# Nanobody substitutions against Tegacovirus non-structural protein 3a

Target, non-structural protein 3a: MDIVKSIYTSVDAVLDELDCAYFAVTLKVEFKTGKLLVCIGFGDTLLAAKDKAYAKLGLSIIEEVNSHIVV

Starting nanobody, numbered sequentially: EVQLLESGGGEVQPGGSLRLSCAASGFTLRTYSVSWYRQAPGKQREWVSTIFIRRITVYAESVKGRFTISRDNAKNTLYLQMSSLRAEDTAVYYCAKHPGGDDTLDLEDIDYWGQGTLVTVKP

Predicted structure:
Amino acid sequence: MDIVKSIYTSVDAVLDELDCAYFAVTLKVEFKTGKLLVCIGFGDTLLAAKDKAYAKLGLSIIEEVNSHIVV
Amino acid sequence: EVQLLESGGGEVQPGGSLRLSCAASGFTLRTYSVSWYRQAPGKQREWVSTIFIRRITVYAESVKGRFTISRDNAKNTLYLQMSSLRAEDTAVYYCAKHPGGDDTLDLEDIDYWGQGTLVTVKP
Repeated sequence: MDIVKSIYTSVDAVLDELDCAYFAVTLKVEFKTGKLLVCIGFGDTLLAAKDKAYAKLGLSIIEEVNSHIVV
Repeated sequence: EVQLLESGGGEVQPGGSLRLSCAASGFTLRTYSVSWYRQAPGKQREWVSTIFIRRITVYAESVKGRFTISRDNAKNTLYLQMSSLRAEDTAVYYCAKHPGGDDTLDLEDIDYWGQGTLVTVKP
């Protein structure tokens, strides 16, 4: 059950308004239906930002599967 | 009432540059995710770039490295700086307001569109 066509990933080191640095992991996701989704995870480490980005993608995938009753 | 008004379009030679502006009224730009889209003649409207509340910017792969999205919160204005323009960049460019500023964005979920500004890159 793979409803994702492609994922493009980018990583940024970013300063907030107080000039505190953090990481942002951005997932540009295309579903097989053609729907486009952007998920961004933030964290004080790259791993934390990545985990948050994929957690958000995981929730969006579950929602998409539930709406189609694929399995 | 929300309004988005694009300007700055025109004709340019290949390799040239233009800066598009989108003046927003009726809402505060910095509290929402805002985007640029474009539509070439005979094609579907496609996403170009988004700026999120926390200054994260995201680009379509076709424009990455050539286009820069930004905003001026004091002027409540969104910008698209375009450089290294190519014939395939010819399109009507629209700014758009999304309903939220969350870190998860459905790029098809749009509250308001601008009226568009034409960019023509001559062959």

All structures and outcomes here are computed predictions, not measurements.

## Step 1

D106P alters the binder's CDR3; Asp106's contacts are unknown because the starting design cannot be placed reliably. Is the variant predicted to bind more strongly or more weakly?

Result: More strongly, making it the incumbent. Pro106 rests against target Leu37, a nonpolar neighbor that probably suits proline better than a charge.

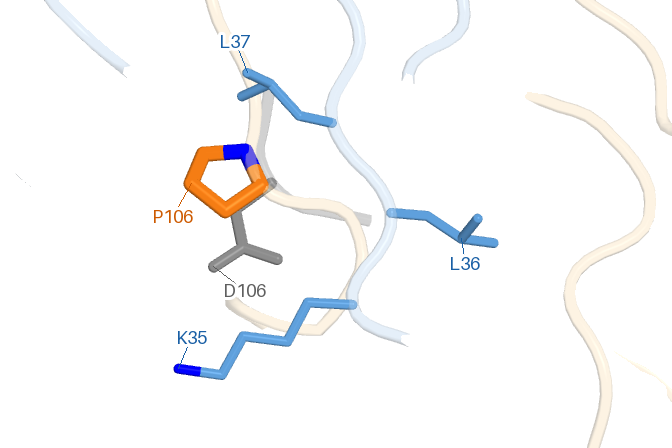
D106P near target Lys35, Leu36 and Leu37, with the old side chain gray, the new one orange and the target blue. Dashes in these pictures mark polar contacts in a single prediction; the text goes by what most predictions agree on, which may be fewer bonds.

## Step 2

Binder Val58 (CDR2) touches target Lys28 and Val38; in CDR3, Leu105 shares a backbone hydrogen bond with target Val38, and Glu108 meets target Lys35. Does predicted binding get worse or better with V58L, L105H and E108L?

Result: Far worse. No reliable pose remains to show which substitution is responsible.

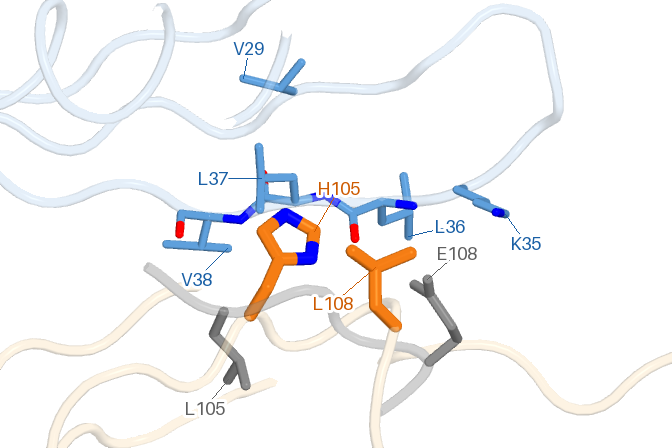
L105H and E108L overlaid on the earlier pose, near target Lys35 and Val38.

## Step 3

Binder Tyr59 (CDR2) and Leu105 use their backbones to bond target Lys28 and Val38 respectively, while Thr104 (CDR3) grazes the surface. What should Y59W, T104I and L105V do to binding?

Result: Predicted binding becomes far weaker. The complex is too uncertain to explain why.

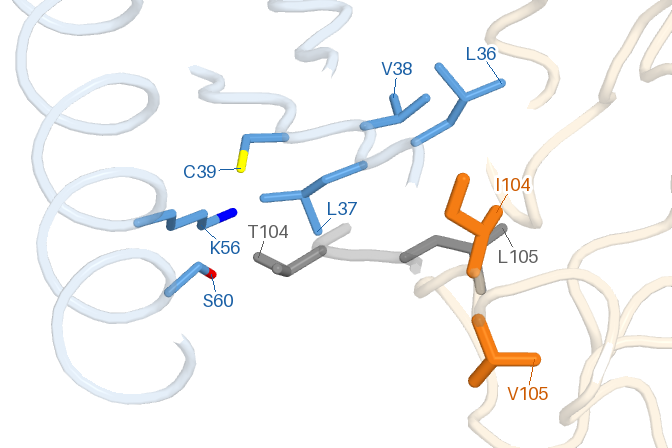
T104I and L105V overlaid on the earlier pose, near target Val38 and Lys56.

## Step 4

Binder Thr104 only brushes target Leu37, Val38, Cys39, Lys56 and Ser60. What's the predicted verdict on T104V?

Result: No real change, so threonine stays. Binder Val104 and Asp103 now pack against target Lys56, perhaps offset by lost packing between binder Glu108 and target Lys35.

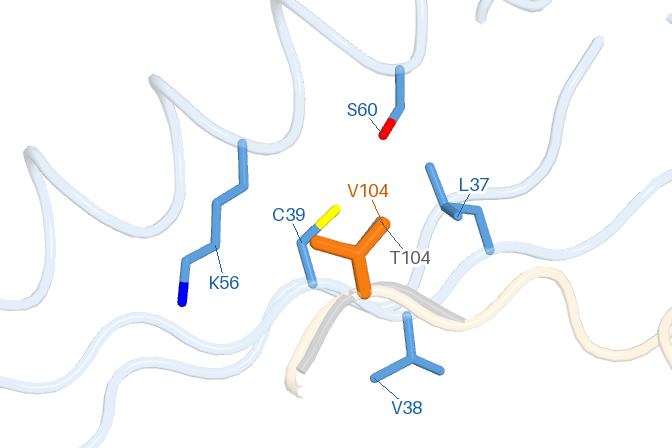
T104V near target Leu37, Lys56 and Ser60.

## Step 5

Binder Arg54 (CDR2) touches target Phe42. Beside the lightly engaged Thr104, binder Asp103 contacts target Ile40, Phe42 and Lys56. Do R54G, D103I and T104P make a stronger or weaker predicted binder?

Result: Far weaker, with no dependable pose. Removing Asp103's salt bridge to target Lys56 may contribute.

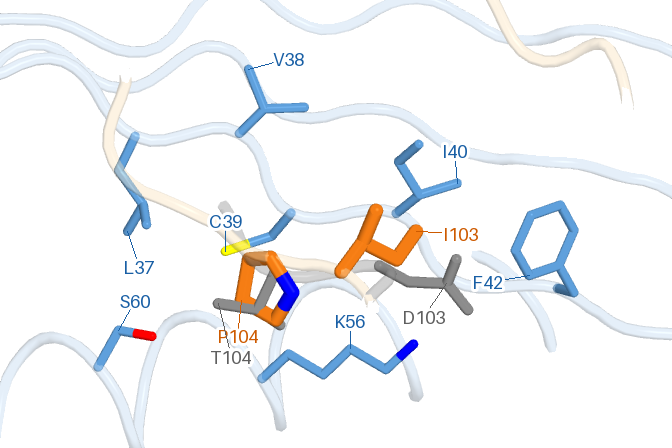
D103I and T104P overlaid on the earlier pose, near target Ile40, Phe42 and Lys56.

## Step 6

Besides that salt bridge, binder Asp103 pairs backbones with target Ile40 and packs against Ile40 and Phe42. Does modelled binding get worse or better with D103V alone?

Result: Far worse, and the placement becomes uncertain. Valine might suit the nonpolar neighbors, but it cannot balance the lysine's charge, which probably matters more.

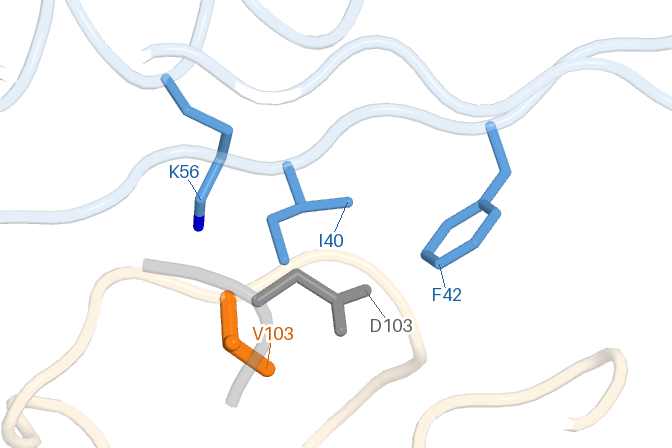
D103V near target Ile40, Phe42 and Lys56.

## Step 7

T104N and L105P replace the binder's grazing threonine and the leucine bonded to target Val38. What consequence is expected?

Result: Predicted binding weakens greatly, leaving no trustworthy pose. Proline lacks a backbone NH and could disrupt pairing with the target strand, though its effect is not isolated.

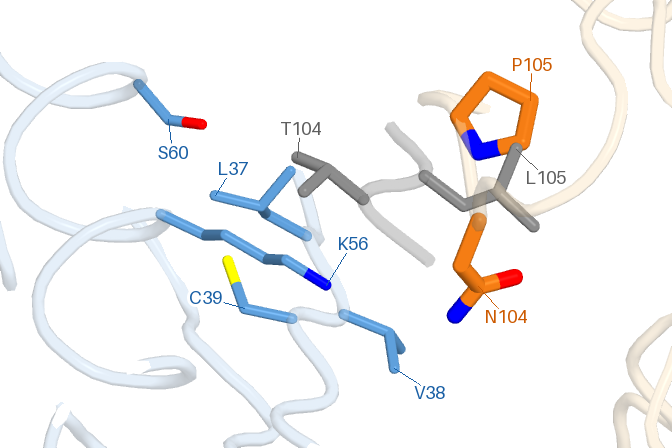
T104N and L105P overlaid on the earlier pose, near target Val38 and Cys39.

## Step 8

Binder Phe52 (CDR2) covers target Val38 and Ile40, while binder Arg54 and Leu105 meet target Phe42 and Val38 respectively. What's the verdict on F52L, R54A and L105E?

Result: Unfavorable, with much weaker predicted binding and no settled pose. Smaller CDR2 side chains may cover this hydrophobic patch poorly, or the new charge may be unwelcome.

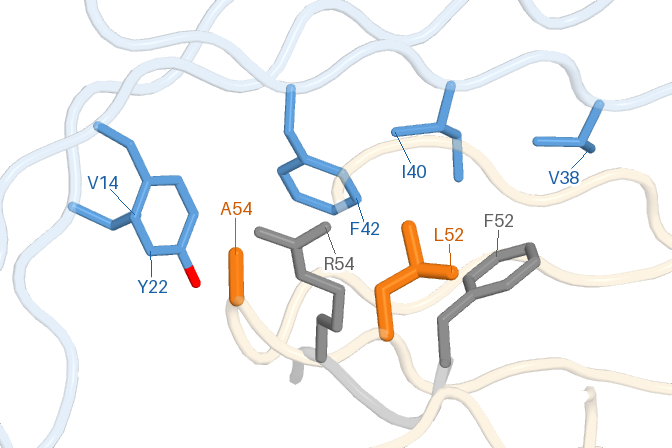
F52L and R54A near target Val38, Ile40 and Phe42.

## Step 9

Binder Ile56 (CDR2) sits against target Ala24, Ile40 and Phe42; binder Leu105 bonds to target Val38. Is the I56L and L105T variant predicted to be stronger or weaker than the incumbent?

Result: Far weaker, with no reliable placement. Both substitutions change side-chain branching, which might spoil the fit.

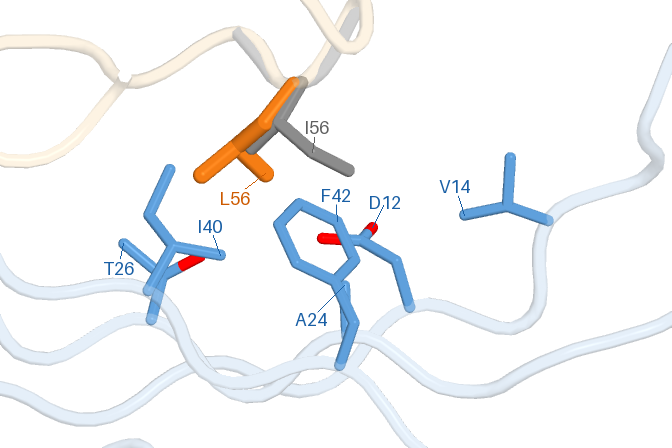
I56L overlaid on the earlier pose, near target Ala24, Ile40 and Phe42.

## Step 10

In the binder, Leu29 (CDR1) makes no consistent contact, Thr104 skims the surface and Pro106 touches target Leu37. Does predicted binding get worse or better with L29V, T104P and P106W?

Result: Better, and all three carry forward. Trp106 spans target Phe31, Lys35, Leu37 and Glu64, Pro104 meets target Lys56, and Val29 stays unengaged. Binder Asp103 bonds differently to target Ile40, and binder Trp47 and Ile56 lose some packing. Tryptophan's broad ring plausibly helps, but is not tested alone.

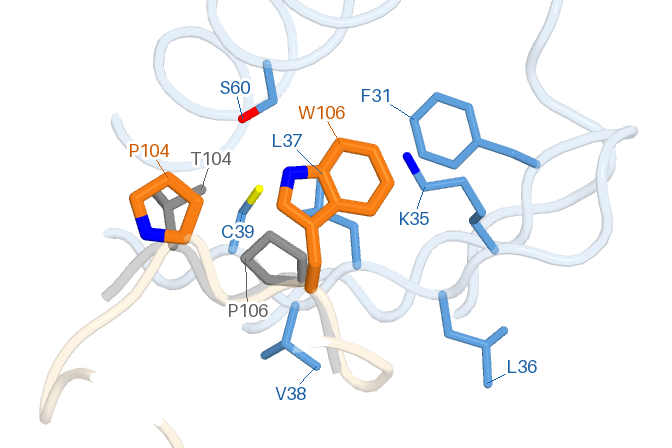
P106W and T104P near target Phe31, Lys35 and Leu37.

## Step 11

Binder Asp103 bridges to target Lys56, binder Leu105 bonds to target Val38, and binder Trp106 covers the patch around target Phe31. What follows from D103I, L105T and W106D?

Result: Predicted binding becomes far weaker, without a credible pose. Losing both the salt bridge and the aromatic ring is a likely cause.

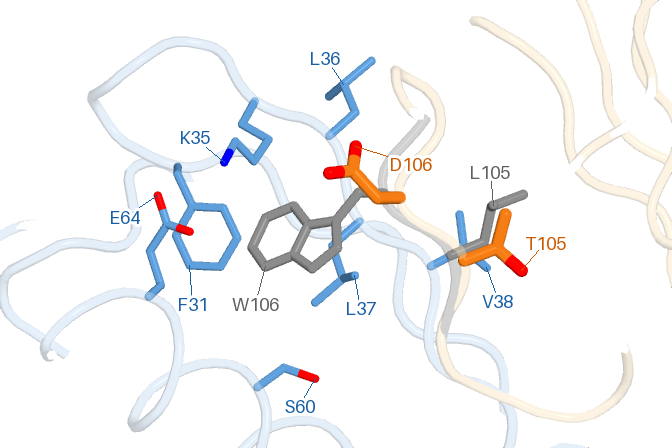
W106D and L105T near target Phe31, Val38 and Glu64.

## Step 12

L105I and W106Y change the binder residues facing target Val38 and the Phe31 patch. What's the verdict?

Result: Unfavorable, with weaker predicted binding. Ile105 keeps the backbone bond, and Tyr106 still covers target Phe31, Lys35 and Leu37 while hydrogen bonding to Glu64. The smaller ring may matter, as may a lost salt bridge between binder Glu61 and target Lys28.

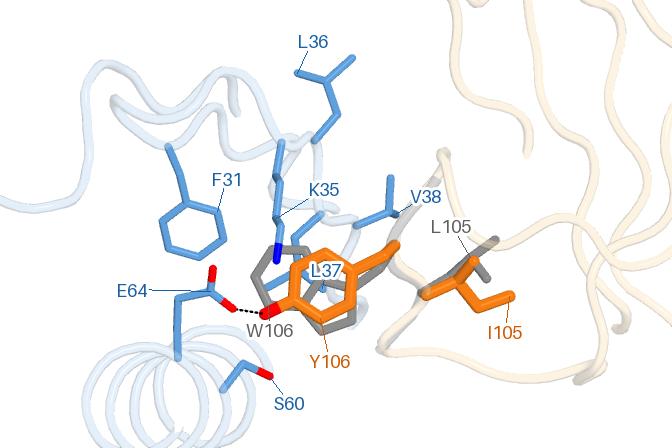
W106Y and L105I near target Phe31, Val38 and Glu64.

## Step 13

In the binder's CDR3, Gly100 has no lasting contact and Pro104 touches target Lys56. Do G100S and P104T give a stronger or weaker predicted binder?

Result: Stronger, and this becomes the incumbent. Ser100 makes no consistent contact and Thr104 only light ones, but binder Asp103 regains backbone pairing with target Ile40. Binder Trp47 and Ile56 again reach target Leu36 and Ala24 respectively. Either substitution may help seat the loop.

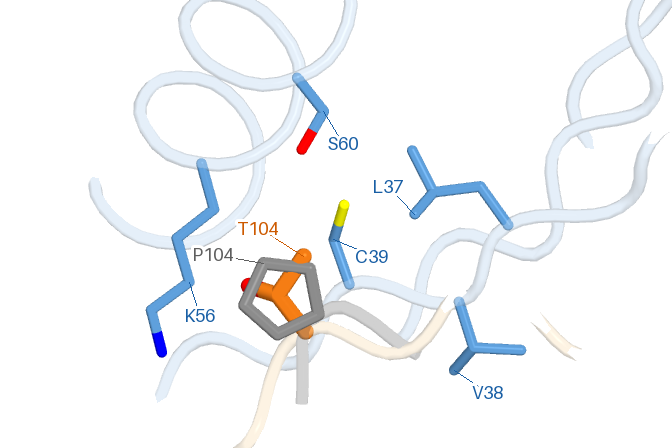
P104T near target Cys39, Lys56 and Ser60.

## Step 14

Binder Phe52, Arg54 and Val58 together cover target Lys28, Val38, Ile40 and Phe42. Does computed binding get worse or better with F52W, R54T and V58W?

Result: Far worse. All three keep their partners, and Trp58 adds target Leu36. However, binder Trp47 and Tyr59 lose target Lys28, and binder Glu61 loses target Tyr8, suggesting that the extra bulk displaces neighbors.

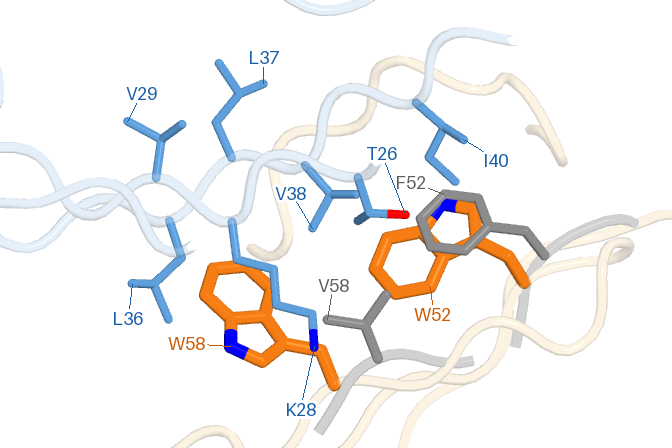
V58W and F52W near target Lys28, Leu36, Val38 and Ile40.

## Step 15

Binder Arg54 lies against target Phe42, and binder Leu105 bonds to target Val38. What consequence do R54P and L105D have?

Result: Modelled binding becomes far weaker, although both interactions survive. Binder Glu61 loses target Tyr8 while CDR3 gains some packing, so the contacts do not explain so large a drop.

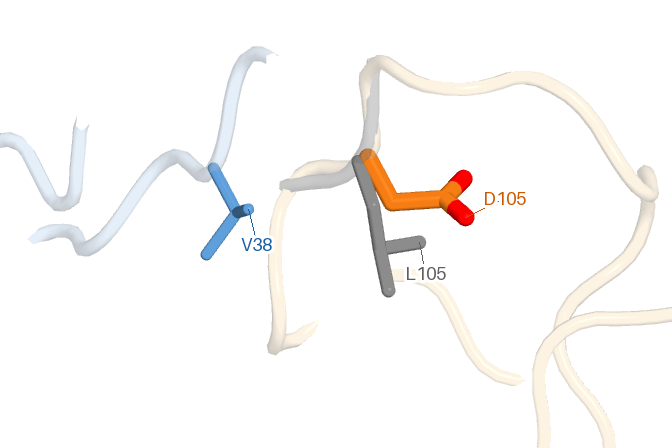
L105D near target Val38.

## Step 16

Binder Arg55, in CDR2, has no regular partner on the target. What's the verdict on R55G?

Result: Indifferent, with no real change in predicted binding, so arginine stays. Gly55 is equally unengaged, suggesting this side chain contributes little.

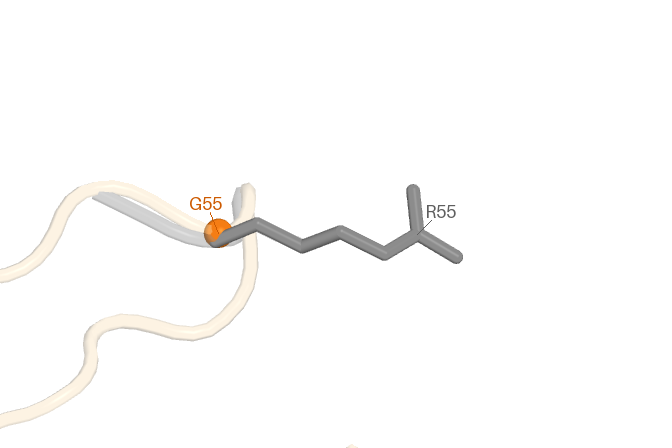
R55G, with no target residue close enough to draw.

## Step 17

Binder Ile56 and Asp103 both touch target Ile40 and Phe42, while binder Trp106 covers the target's Phe31 patch. Is predicted binding stronger or weaker with I56L, D103I and W106E?

Result: Far weaker, and the pose shifts. Leu56 and Ile103 keep target Phe42 but lose Ile40, and the Lys56 salt bridge disappears. Glu106 bonds to target Ser60 but approaches target Glu63, which probably repels it. A new bridge from binder Arg54 to target Asp16 apparently cannot compensate.

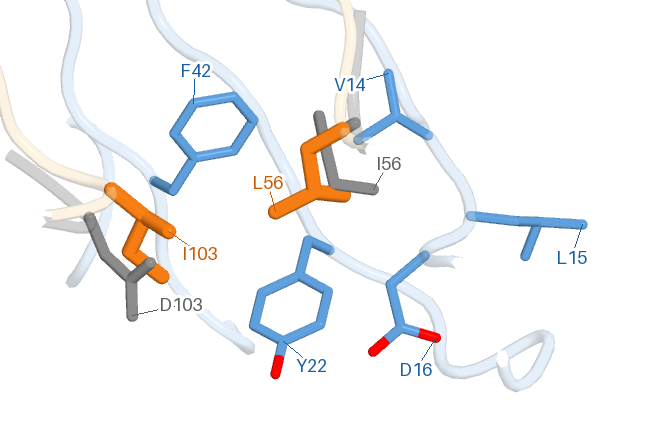
I56L and D103I near target Asp16 and Phe42, with the old binder overlaid on the new pose.

## Step 18

Binder Phe52 touches target Val38 and Ile40; binder Trp106 touches target Phe31, Lys35, Leu37 and Glu64. Does predicted binding get worse or better with F52W and W106Y?

Result: Worse. Both rings keep those partners, and Tyr106 adds a hydrogen bond to target Glu64. Yet binder Trp47, Val58 and Glu61 each lose packing, perhaps because the changed ring sizes disturb the fit.

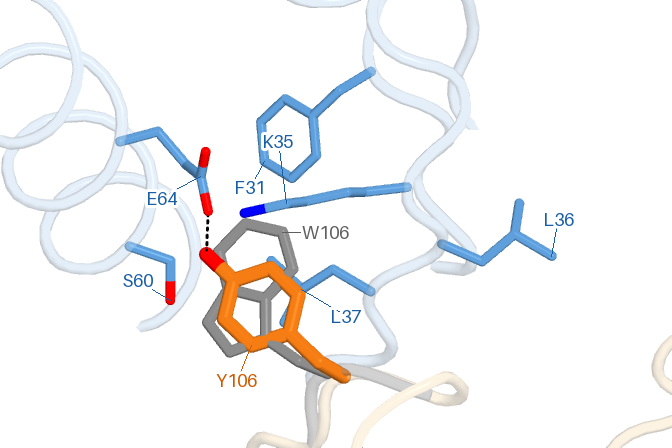
W106Y near target Phe31, Leu37 and Glu64.

## What does this target want from a binder?

The top-ranked variant comes from step 13. It differs from the start by L29V, G100S and D106W, and is predicted to bind far better.

Its sequence: EVQLLESGGGEVQPGGSLRLSCAASGFTVRTYSVSWYRQAPGKQREWVSTIFIRRITVYAESVKGRFTISRDNAKNTLYLQMSSLRAEDTAVYYCAKHPSGDDTLWLEDIDYWGQGTLVTVKP

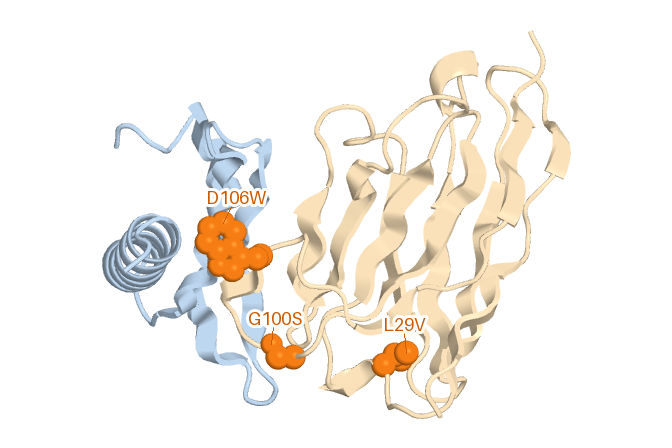
The final complex, with the target pale blue, the binder pale orange and side chains that differ from the start as orange spheres.

The predictions favor a CDR3 that runs along the target's strand, with binder Asp103, Leu105 and Leu107 pairing backbones with target Ile40, Val38 and Leu36 respectively. They favor aspartate at 103, facing target Lys56, and a large aromatic at 106, preferably tryptophan. Binder Glu108 adds a salt bridge to target Lys35.

In CDR2, they favor hydrophobic Phe52, Ile56 and Val58, together with Arg54, over target Val38, Ile40 and Phe42. Binder Trp47, Glu61 and the Tyr59 backbone hold target Lys28. Glycine at binder position 55 and valine at 104 appear tolerated.

The predictions disfavor nonpolar replacements for Asp103, as well as combinations that put an acid at 106, resize the contacting CDR2 side chains or replace Leu105. Those combined changes were never isolated, so their individual costs remain uncertain.